# Mutating a minibinder against an HTH marR-type protein

The target was an HTH marR-type domain-containing protein from Alphaproteobacteria.

Target sequence: MIEKQPPVSVSRWELLDDNGRDHSFRALVYDLLSVGIRMQEVRDRLAKIIGVTGPQYAILMTVAHMQDNECGAGVHAVAKRMHVSGPFVTAQVNLLVKANLVAKNPNPADGRGVSLRLTGLGAAQLAAIEPEIQKANNAFFGPLSAEDFRILGELAAQLEQSSELAVKTVGD

Starting binder, a 64-residue minibinder: SEELERAREEYEKAKRAYQRQKERVEANDDDDDDETDKLLVKLGLAEEAYKRAALKLYLAEYRQ

Co-folded model of the target and the binder:
């Protein structure tokens, strides 16, 4: 039986194994995808503790981190950070407002926009599961030294930016 | 393998559920009420489940 060779994934020789194969490249891609799935599974389980959906949990966390930033936590900015559509964020936010977890305020930098903030109840619900959040993240990132974590953060930020170009390149 | 077959079954189920929610949103002629928001949230959840199942199937196929 003739062994079938898969296509080589990248032409940059410095990203290939010494024998010119792309085993290490494919393993990296596979591991990144697997880690992404598991991060979503952790998110969904944390969300369930406070009775919200995974996406709603992601919105709450995103608002919590963005609400005091100079640009604030506008719907558009939240959608961009989450790589989801504005209408999707709006629908989720409307239900979070009805649940009294998020409040909409006028955006002082944009007269037509709104800025999102956690309500006291929203902040309290996130604070109540802080030990579960810490336990999950400590376990997830446990193998990494502080130096490893810093380097990973720099690399992840670079890939986050270049991924936009990669998506556009395949899509056209 | 059993893992691959399970992943395929979950993918097809999630795909069908997503398509069903798309049809429900398209059939809804209400505009901005609570029911429209609830339908859009359900559509988004179904889409997430479908994309996740598709990726799990891809990873299961890669392992073969």
């Amino acid at each position: 039986m003739i062994e079938k060779q898969p296509p080589v994934s990248v032409s940059r020789w410095e990203l290939l194994d010494d024998n010119g194969r792309d085993h290490s490249f494919r393993a990296l891609v596979y591991d990144l995808l697997s880690v992404g799935i598991r991060m979503q599974e952790v998110r969904d389980r944390l969300a369930k503790i406070i009775g919200v959906t995974g996406p709603q949990y992601a919105i709450l966390m995103t608002v919590a981190h963005m609400q005091d930033n100079e640009c604030g936590a506008g719907v558009h900015a939240v959608a961009k950070r989450m790589h989801v559509s504005g209408p999707f964020v709006t629908a989720q936010v409307n239900l979070l407002v009805k649940a009294n977890l998020v409040a909409k305020n006028p955006n002082p930098a944009d007269g037509r926009g709104v800025s999102l903030r956690l309500t006291g109840l929203g902040a309290a619900q996130l604070a109540a599961i802080e030990p579960e959040i810490q336990k999950a993240n400590n376990a997830f990132f446990g193998p990494l030294s502080a130096e490893d974590f810093r380097i990973l953060g720099e690399l992840a930020a670079q890939l986050e930016q270049s991924s936009e170009l990669a998506v556009k390149t395949v899509g056209d | 393998s059993e893992e691959l077959e399970r992943a395929r079954e979950e993918y097809e189920k999630a795909k069908r559920a997503y398509q069903r929610q798309k049809e429900r949103v398209e059939a809804n002629d209400d505009d901005d009420d609570d029911e429209t928001d609830k339908l859009l949230v359900k559509l988004g959840l179904a889409e997430e489940a479908y994309k996740r199942a598709a990726l799990k199937l891809y990873l299961a196929e890669y392992r073969q």

All structures and binding outcomes here are computed predictions, with no measurements behind them.

## L to I at position 40, L to A at position 43

The first candidate changed two leucines in the binder's second helix. L40 rested on the target's A91, while L43 had no steady contact with the target.

This variant was predicted to be better able to bind than the starting design, and it became the incumbent. I40 still sat on A91, A43 stayed clear of the target, and the binder's R63 came near the target's like-charged R38. These contacts explain little, and neither mutation can take the credit alone.

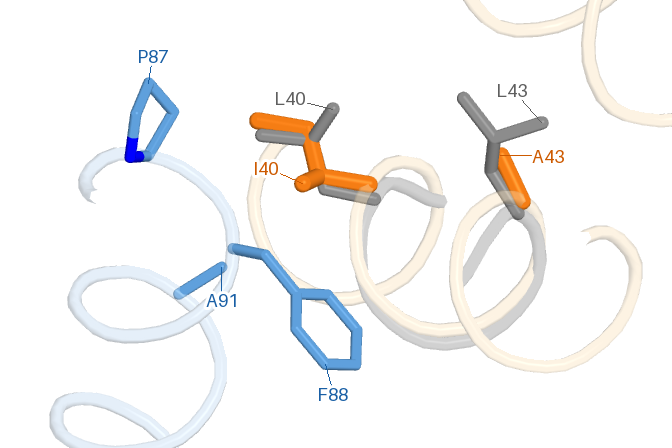
L to I at position 40 and L to A at position 43 near the target's P87, F88 and A91, with old side chains in gray, new ones in orange and target residues in blue. Dashes in these pictures mark polar contacts in a single prediction; the text follows the consensus of the predictions, so the two can differ.

## K to E at position 13, Y to M at position 62

K13, in the binder's first helix, made no lasting contact with the target. Y62, near the end of the second, lay against the target's Y30.

The modelled complex held about as tightly as the incumbent's, so neither mutation was kept. E13 remained off the interface and M62 took over the contact with Y30, suggesting that an aromatic ring was not essential there.

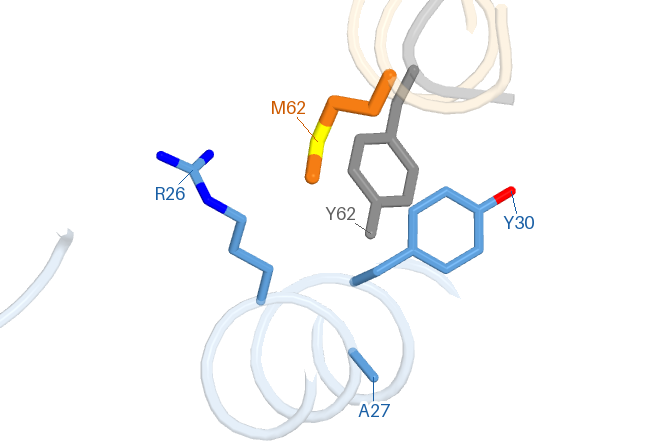
Y to M at position 62, beside the target's R26, A27 and Y30.

## I to A at position 40, E to A at position 48

The binder's I40 leaned on the target's A91, and E48, two turns along the helix, just grazed the target's P55.

The prediction classed this pair as strongly affinity-reducing, and it was dropped. The binder could no longer be placed reliably on the target. Trimming both side chains to methyl groups may have removed too much contact surface, though either mutation could have been responsible.

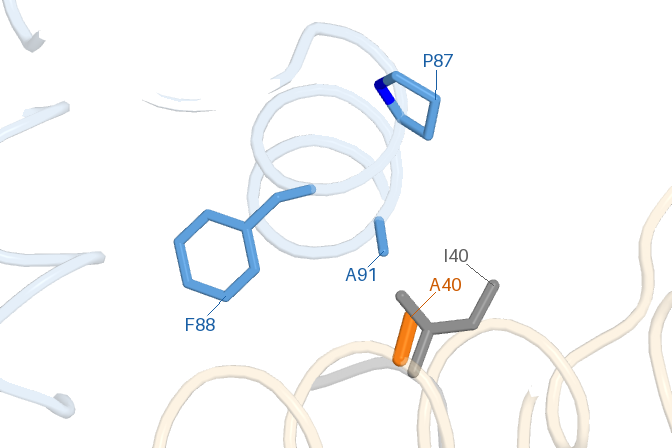
I to A at position 40, with the target's P87, F88 and A91.

## Y to K at position 62

This candidate replaced only the binder's tyrosine that lay on the target's Y30.

As for binding, the model had it gripping much like the incumbent, which stayed in place. K62 found no steady partner, and the binder's R63 was no longer close to the target's R38. Position 62 appeared to contribute little, although relief of that charge repulsion could have masked a small loss.

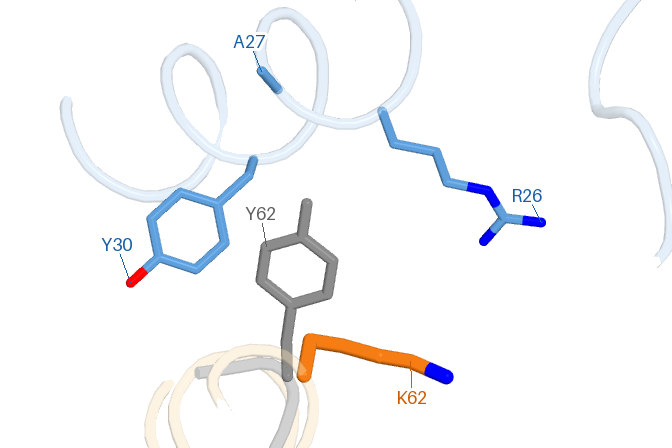
Y to K at position 62, near the target's R26, A27 and Y30.

## L to N at position 45, L to V at position 55

Both leucines faced the target from the binder's second helix. L45 touched the target's T53 and P55, and L55 nestled against its L33 and I37.

The predicted call was enhanced binding, and this candidate became the incumbent. N45 only brushed the target's P55, F88 and Q92, while V55 kept the hydrophobic contacts with L33 and I37. The like-charge pairing of binder R63 and target R38 also disappeared. More compact side chains may have let the helix settle better, but the two mutations were not tested separately.

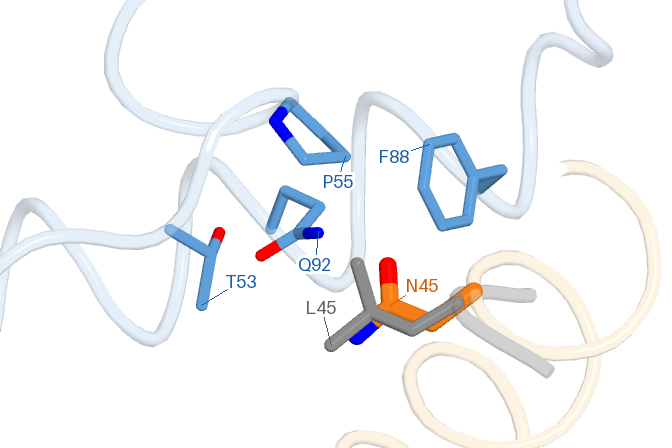
L to N at position 45, among the target's T53, P55, F88 and Q92.

## D to M at position 37

The binder's D37 sat against the target's A91 and N94 and hydrogen-bonded to N94.

The methionine was expected to leave the binder far less able to bind, and it was rejected. M37 touched the same residues but made no hydrogen bond. The binder also lost D34's salt bridge to the target's K98 and R52's contact with the target's I37. The site probably needed a polar partner for the N94 amide, which a greasy side chain could not supply.

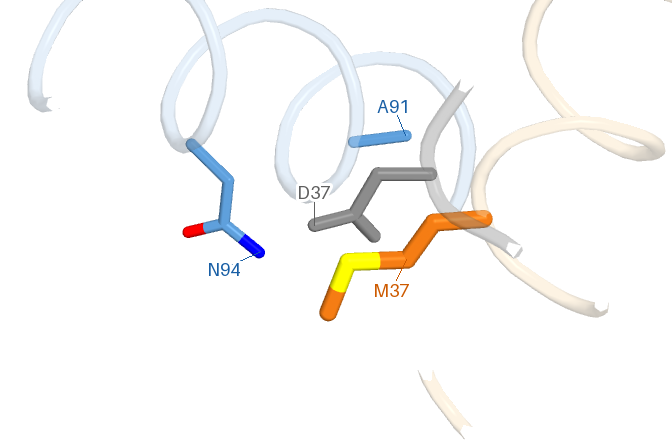
D to M at position 37, next to the target's A91 and N94.

## G to S at position 44, L to I at position 59

The binder's G44 made only glancing contact with the target's F88. L59 spread across the target's Y30, L33 and S34.

The computed complex was much weaker than the incumbent's, so both mutations were discarded. S44 pressed against F88, while I59 reached only Y30, and the binder's R63 stopped packing on that ring. Serine may have crowded a spot where glycine allowed a close approach, or isoleucine, which branches nearer the backbone, may have lacked leucine's reach.

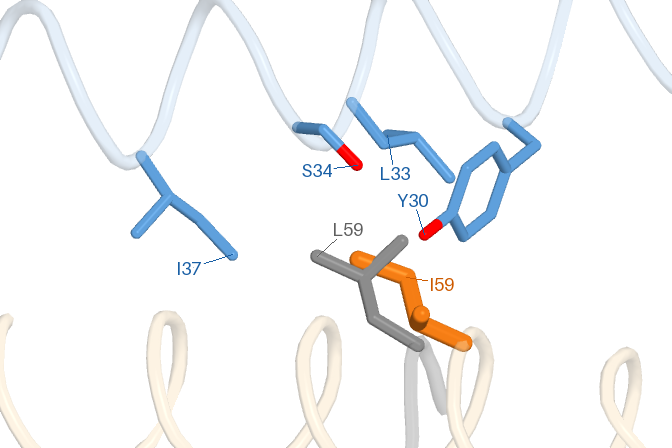
L to I at position 59, with the target's Y30, L33, S34 and I37.

## V to F at position 55

The incumbent's V55 was tucked against the target's L33 and I37.

This mutation was predicted to reduce affinity sharply, and valine stayed. F55 kept I37 but lost L33. Nearby, the binder's R52 came off the target's I37, and L59 came off S34. Leucine and valine had both fitted this patch, so the ring was probably too bulky and displaced its neighbors.

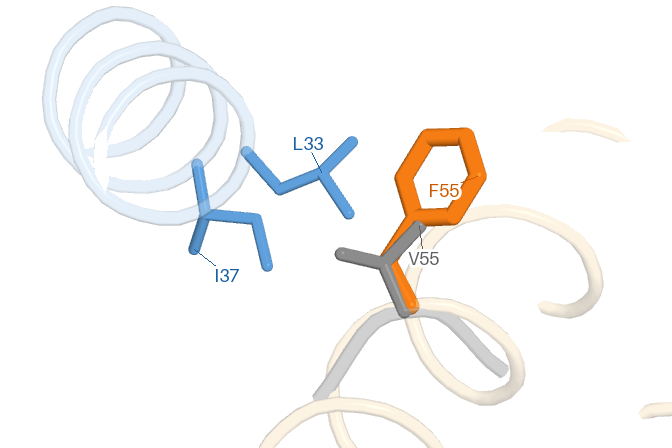
V to F at position 55, facing the target's L33 and I37.

## G to F at position 44, E to N at position 48

The binder's G44 skimmed the target's F88, and in this incumbent E48 formed a salt bridge with the target's R43.

With both changes, the binder was predicted to hold on far more loosely, and the incumbent stood. No dependable bound arrangement emerged. A large ring in place of glycine could have collided with F88, and neutral asparagine could not preserve a salt bridge, but the blame cannot be divided.

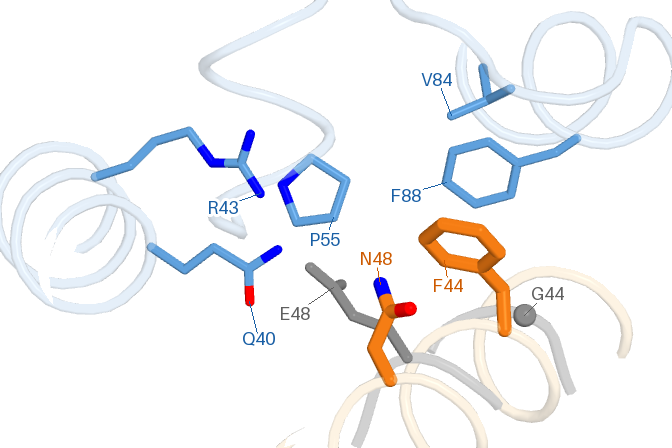
G to F at position 44 and E to N at position 48, with the target's Q40, R43, P55, V84 and F88.

## E to Y at position 48, K to H at position 56

Both original residues made salt bridges: the binder's E48 with the target's R43, and K56 with the target's E41. K56 also lay along the target's I37.

Here the forecast was reduced binding, and neither mutation was carried forward. Y48 settled on the target's Q40, and the binder's R52 lost both its packing and its hydrogen bond there. H56 kept only I37. Losing the salt bridges and disturbing R52 could each have contributed.

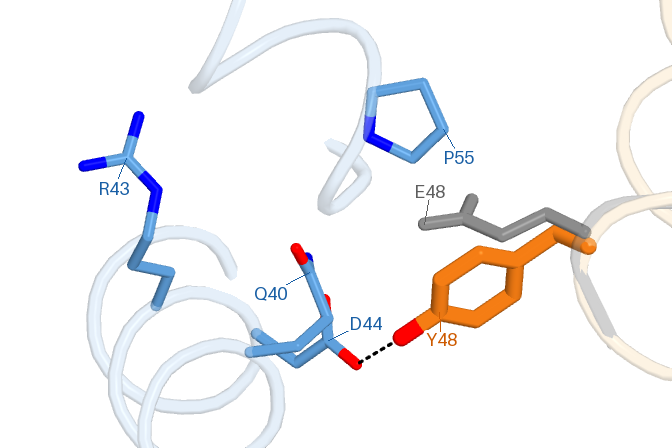
E to Y at position 48, near the target's Q40, R43, D44 and P55.

## E to P at position 48

This candidate put proline in the middle of the binder's second helix, replacing the glutamate paired with the target's R43.

The variant was predicted to be much less able to bind and was set aside. The model found no convincing way to seat it. Proline lacks the backbone hydrogen that a helix needs, so it probably distorted the segment carrying the interface.

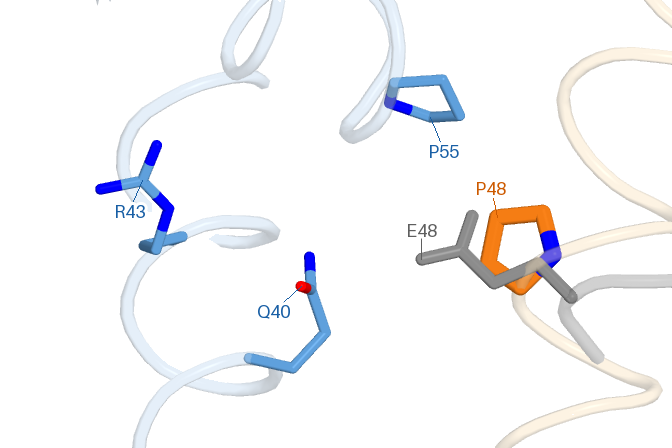
E to P at position 48, with the target's Q40, R43 and P55.

## N to F at position 45, R to F at position 63

The binder's N45 lightly touched the target's P55, F88 and Q92. R63, near the binder's C-terminus, lay on the target's Y30 and hydrogen-bonded to it.

The complex was predicted to be far weaker than the incumbent's, and the pair was rejected. With no trustworthy placement, there were no new contacts to read. A ring may have been too large at position 45, and phenylalanine could not reproduce arginine's hydrogen bond at position 63.

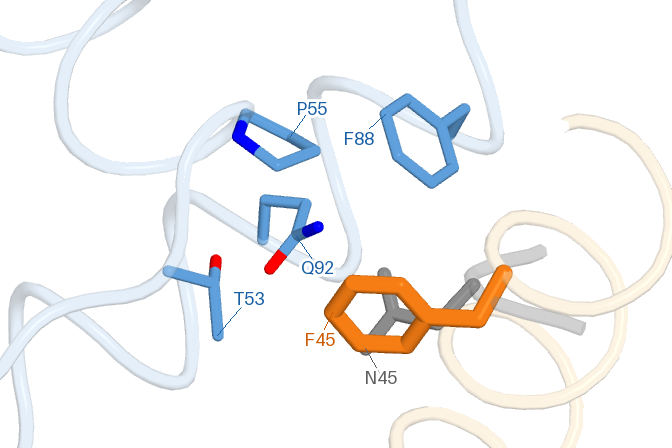
N to F at position 45, beside the target's T53, P55, F88 and Q92.

## E to Y at position 48

This time tyrosine alone replaced the binder's E48, the salt-bridge partner of the target's R43.

It was classed as affinity-reducing in the prediction, leaving the incumbent unchanged. Y48 again lay on the target's Q40, and the binder's R52 again lost its hold there. Even with K56 retained, that lysine's salt bridge to the target's E41 vanished. Tyrosine was therefore enough to cause a predicted loss without the histidine, apparently by upsetting the polar contacts farther along the helix.

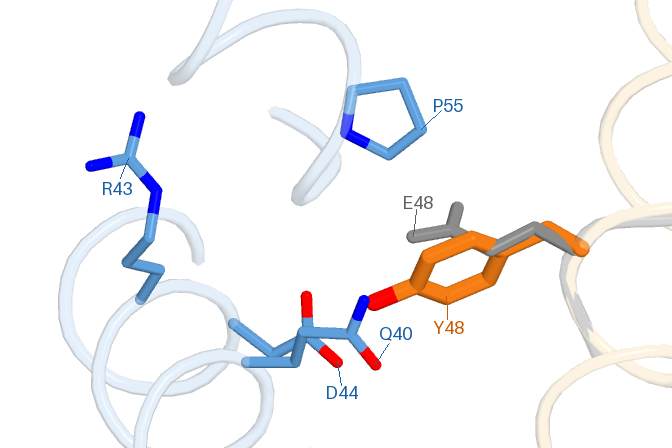
E to Y at position 48 as a single mutation, with the target's Q40, R43, D44 and P55.

## E to L at position 48

Next, leucine replaced the same binder glutamate that paired with the target's R43.

This binder was predicted to grip the target more tightly, and it became the incumbent. L48 gave up the salt bridge and packed against the target's P55 and F88, leaving R52's hydrogen bond intact. Covering those nonpolar surfaces was probably worth more than the charge pair. Shape seemed to matter too, since the larger tyrosine had landed on the target's Q40 instead.

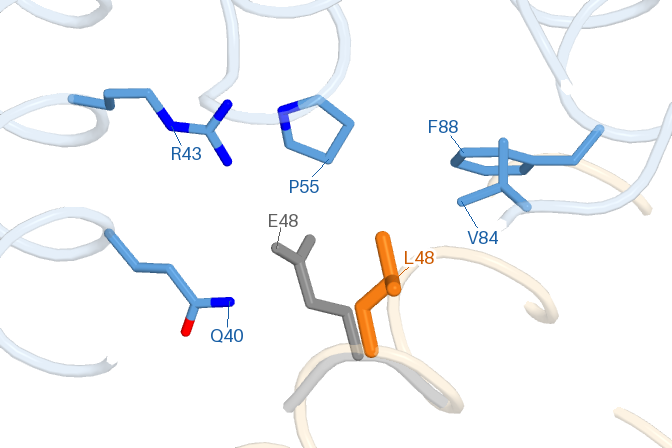
E to L at position 48, among the target's Q40, R43, P55, V84 and F88.

## D to A at position 37, Y to W at position 58

The binder's D37 touched the target's A91 and N94, with a hydrogen bond to the latter. Y58 rested on the target's L33.

The computed verdict was a large drop in binding, so both mutations were dropped. A37 scarcely reached A91 and lost N94, while W58 covered the target's Y30 as well as L33. The missing hydrogen bond was a likely cause, as with methionine at position 37, though the tryptophan could not be cleared.

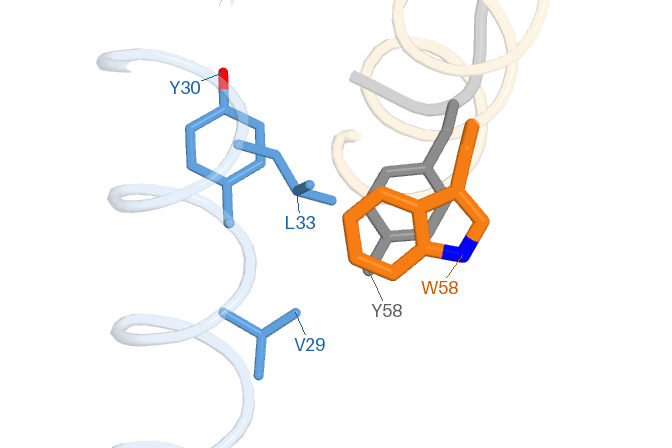
Y to W at position 58, against the target's V29, Y30 and L33.

## L to Y at position 48, R to L at position 63

The incumbent's L48 sat on the target's P55 and F88, and R63 both packed against and hydrogen-bonded to the target's Y30.

These mutations were expected to leave the binder far less able to bind, and neither was kept. Y48 left the nonpolar patch for the target's Q40. Once more, the binder lost R52's hydrogen bond to Q40 and K56's salt bridge to the target's E41. L63 touched Y30 without a hydrogen bond, which may have added to the damage.

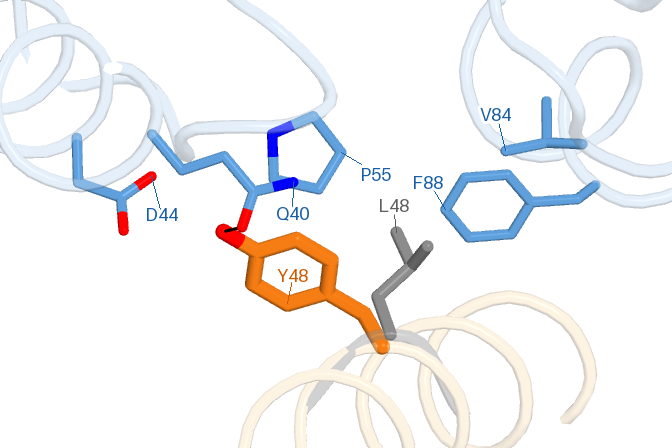
L to Y at position 48, with the target's Q40, D44, P55, V84 and F88.

## The final design

The best design overall carried L to I at position 40, L to A at position 43, L to N at position 45, E to L at position 48 and L to V at position 55. It was predicted to bind far better than the starting design, with a confidently modelled interface.

Final sequence: SEELERAREEYEKAKRAYQRQKERVEANDDDDDDETDKLIVKAGNAELAYKRAAVKLYLAEYRQ

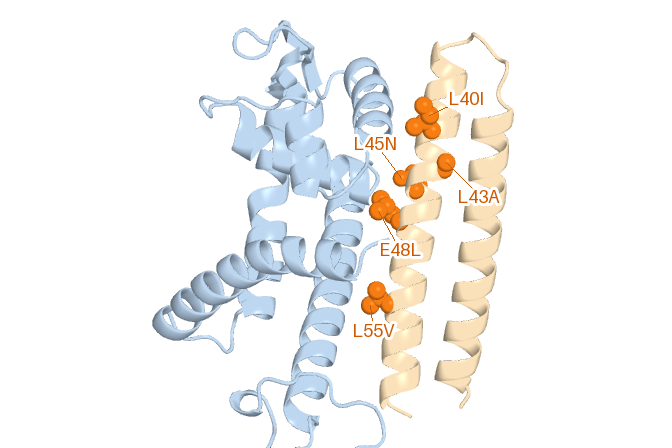
The whole final complex, with the target in pale blue, the binder in pale orange and side chains that differ from the start as orange spheres.

## What this target wants from a binder

The predictions favored one long helix presenting modestly sized hydrophobic side chains. On the binder, I40 and V41 covered the target's A91, with V41 also reaching Q92 and L95. L48 covered the target's P55 and F88, and V55, Y58 and L59 shared the surface formed by its Y30, L33, S34 and I37. Leucine at position 48 was the only improvement isolated to a single mutation.

They also favored specific polar partners. Binder D37 hydrogen-bonded to target N94, and both candidates that replaced it fared far worse. Binder D34 paired with target K98, R52 with Q40 and D44, K56 with E41, and R63 with Y30, though none of these was mutated alone. Position 62 was forgiving, accepting methionine or lysine.

The predictions argued against aromatic rings at binder positions 48 and 55, and against proline within the helix. On weaker evidence from paired mutations, they favored keeping glycine at position 44, a compact residue at 45, leucine at 59 and arginine at 63.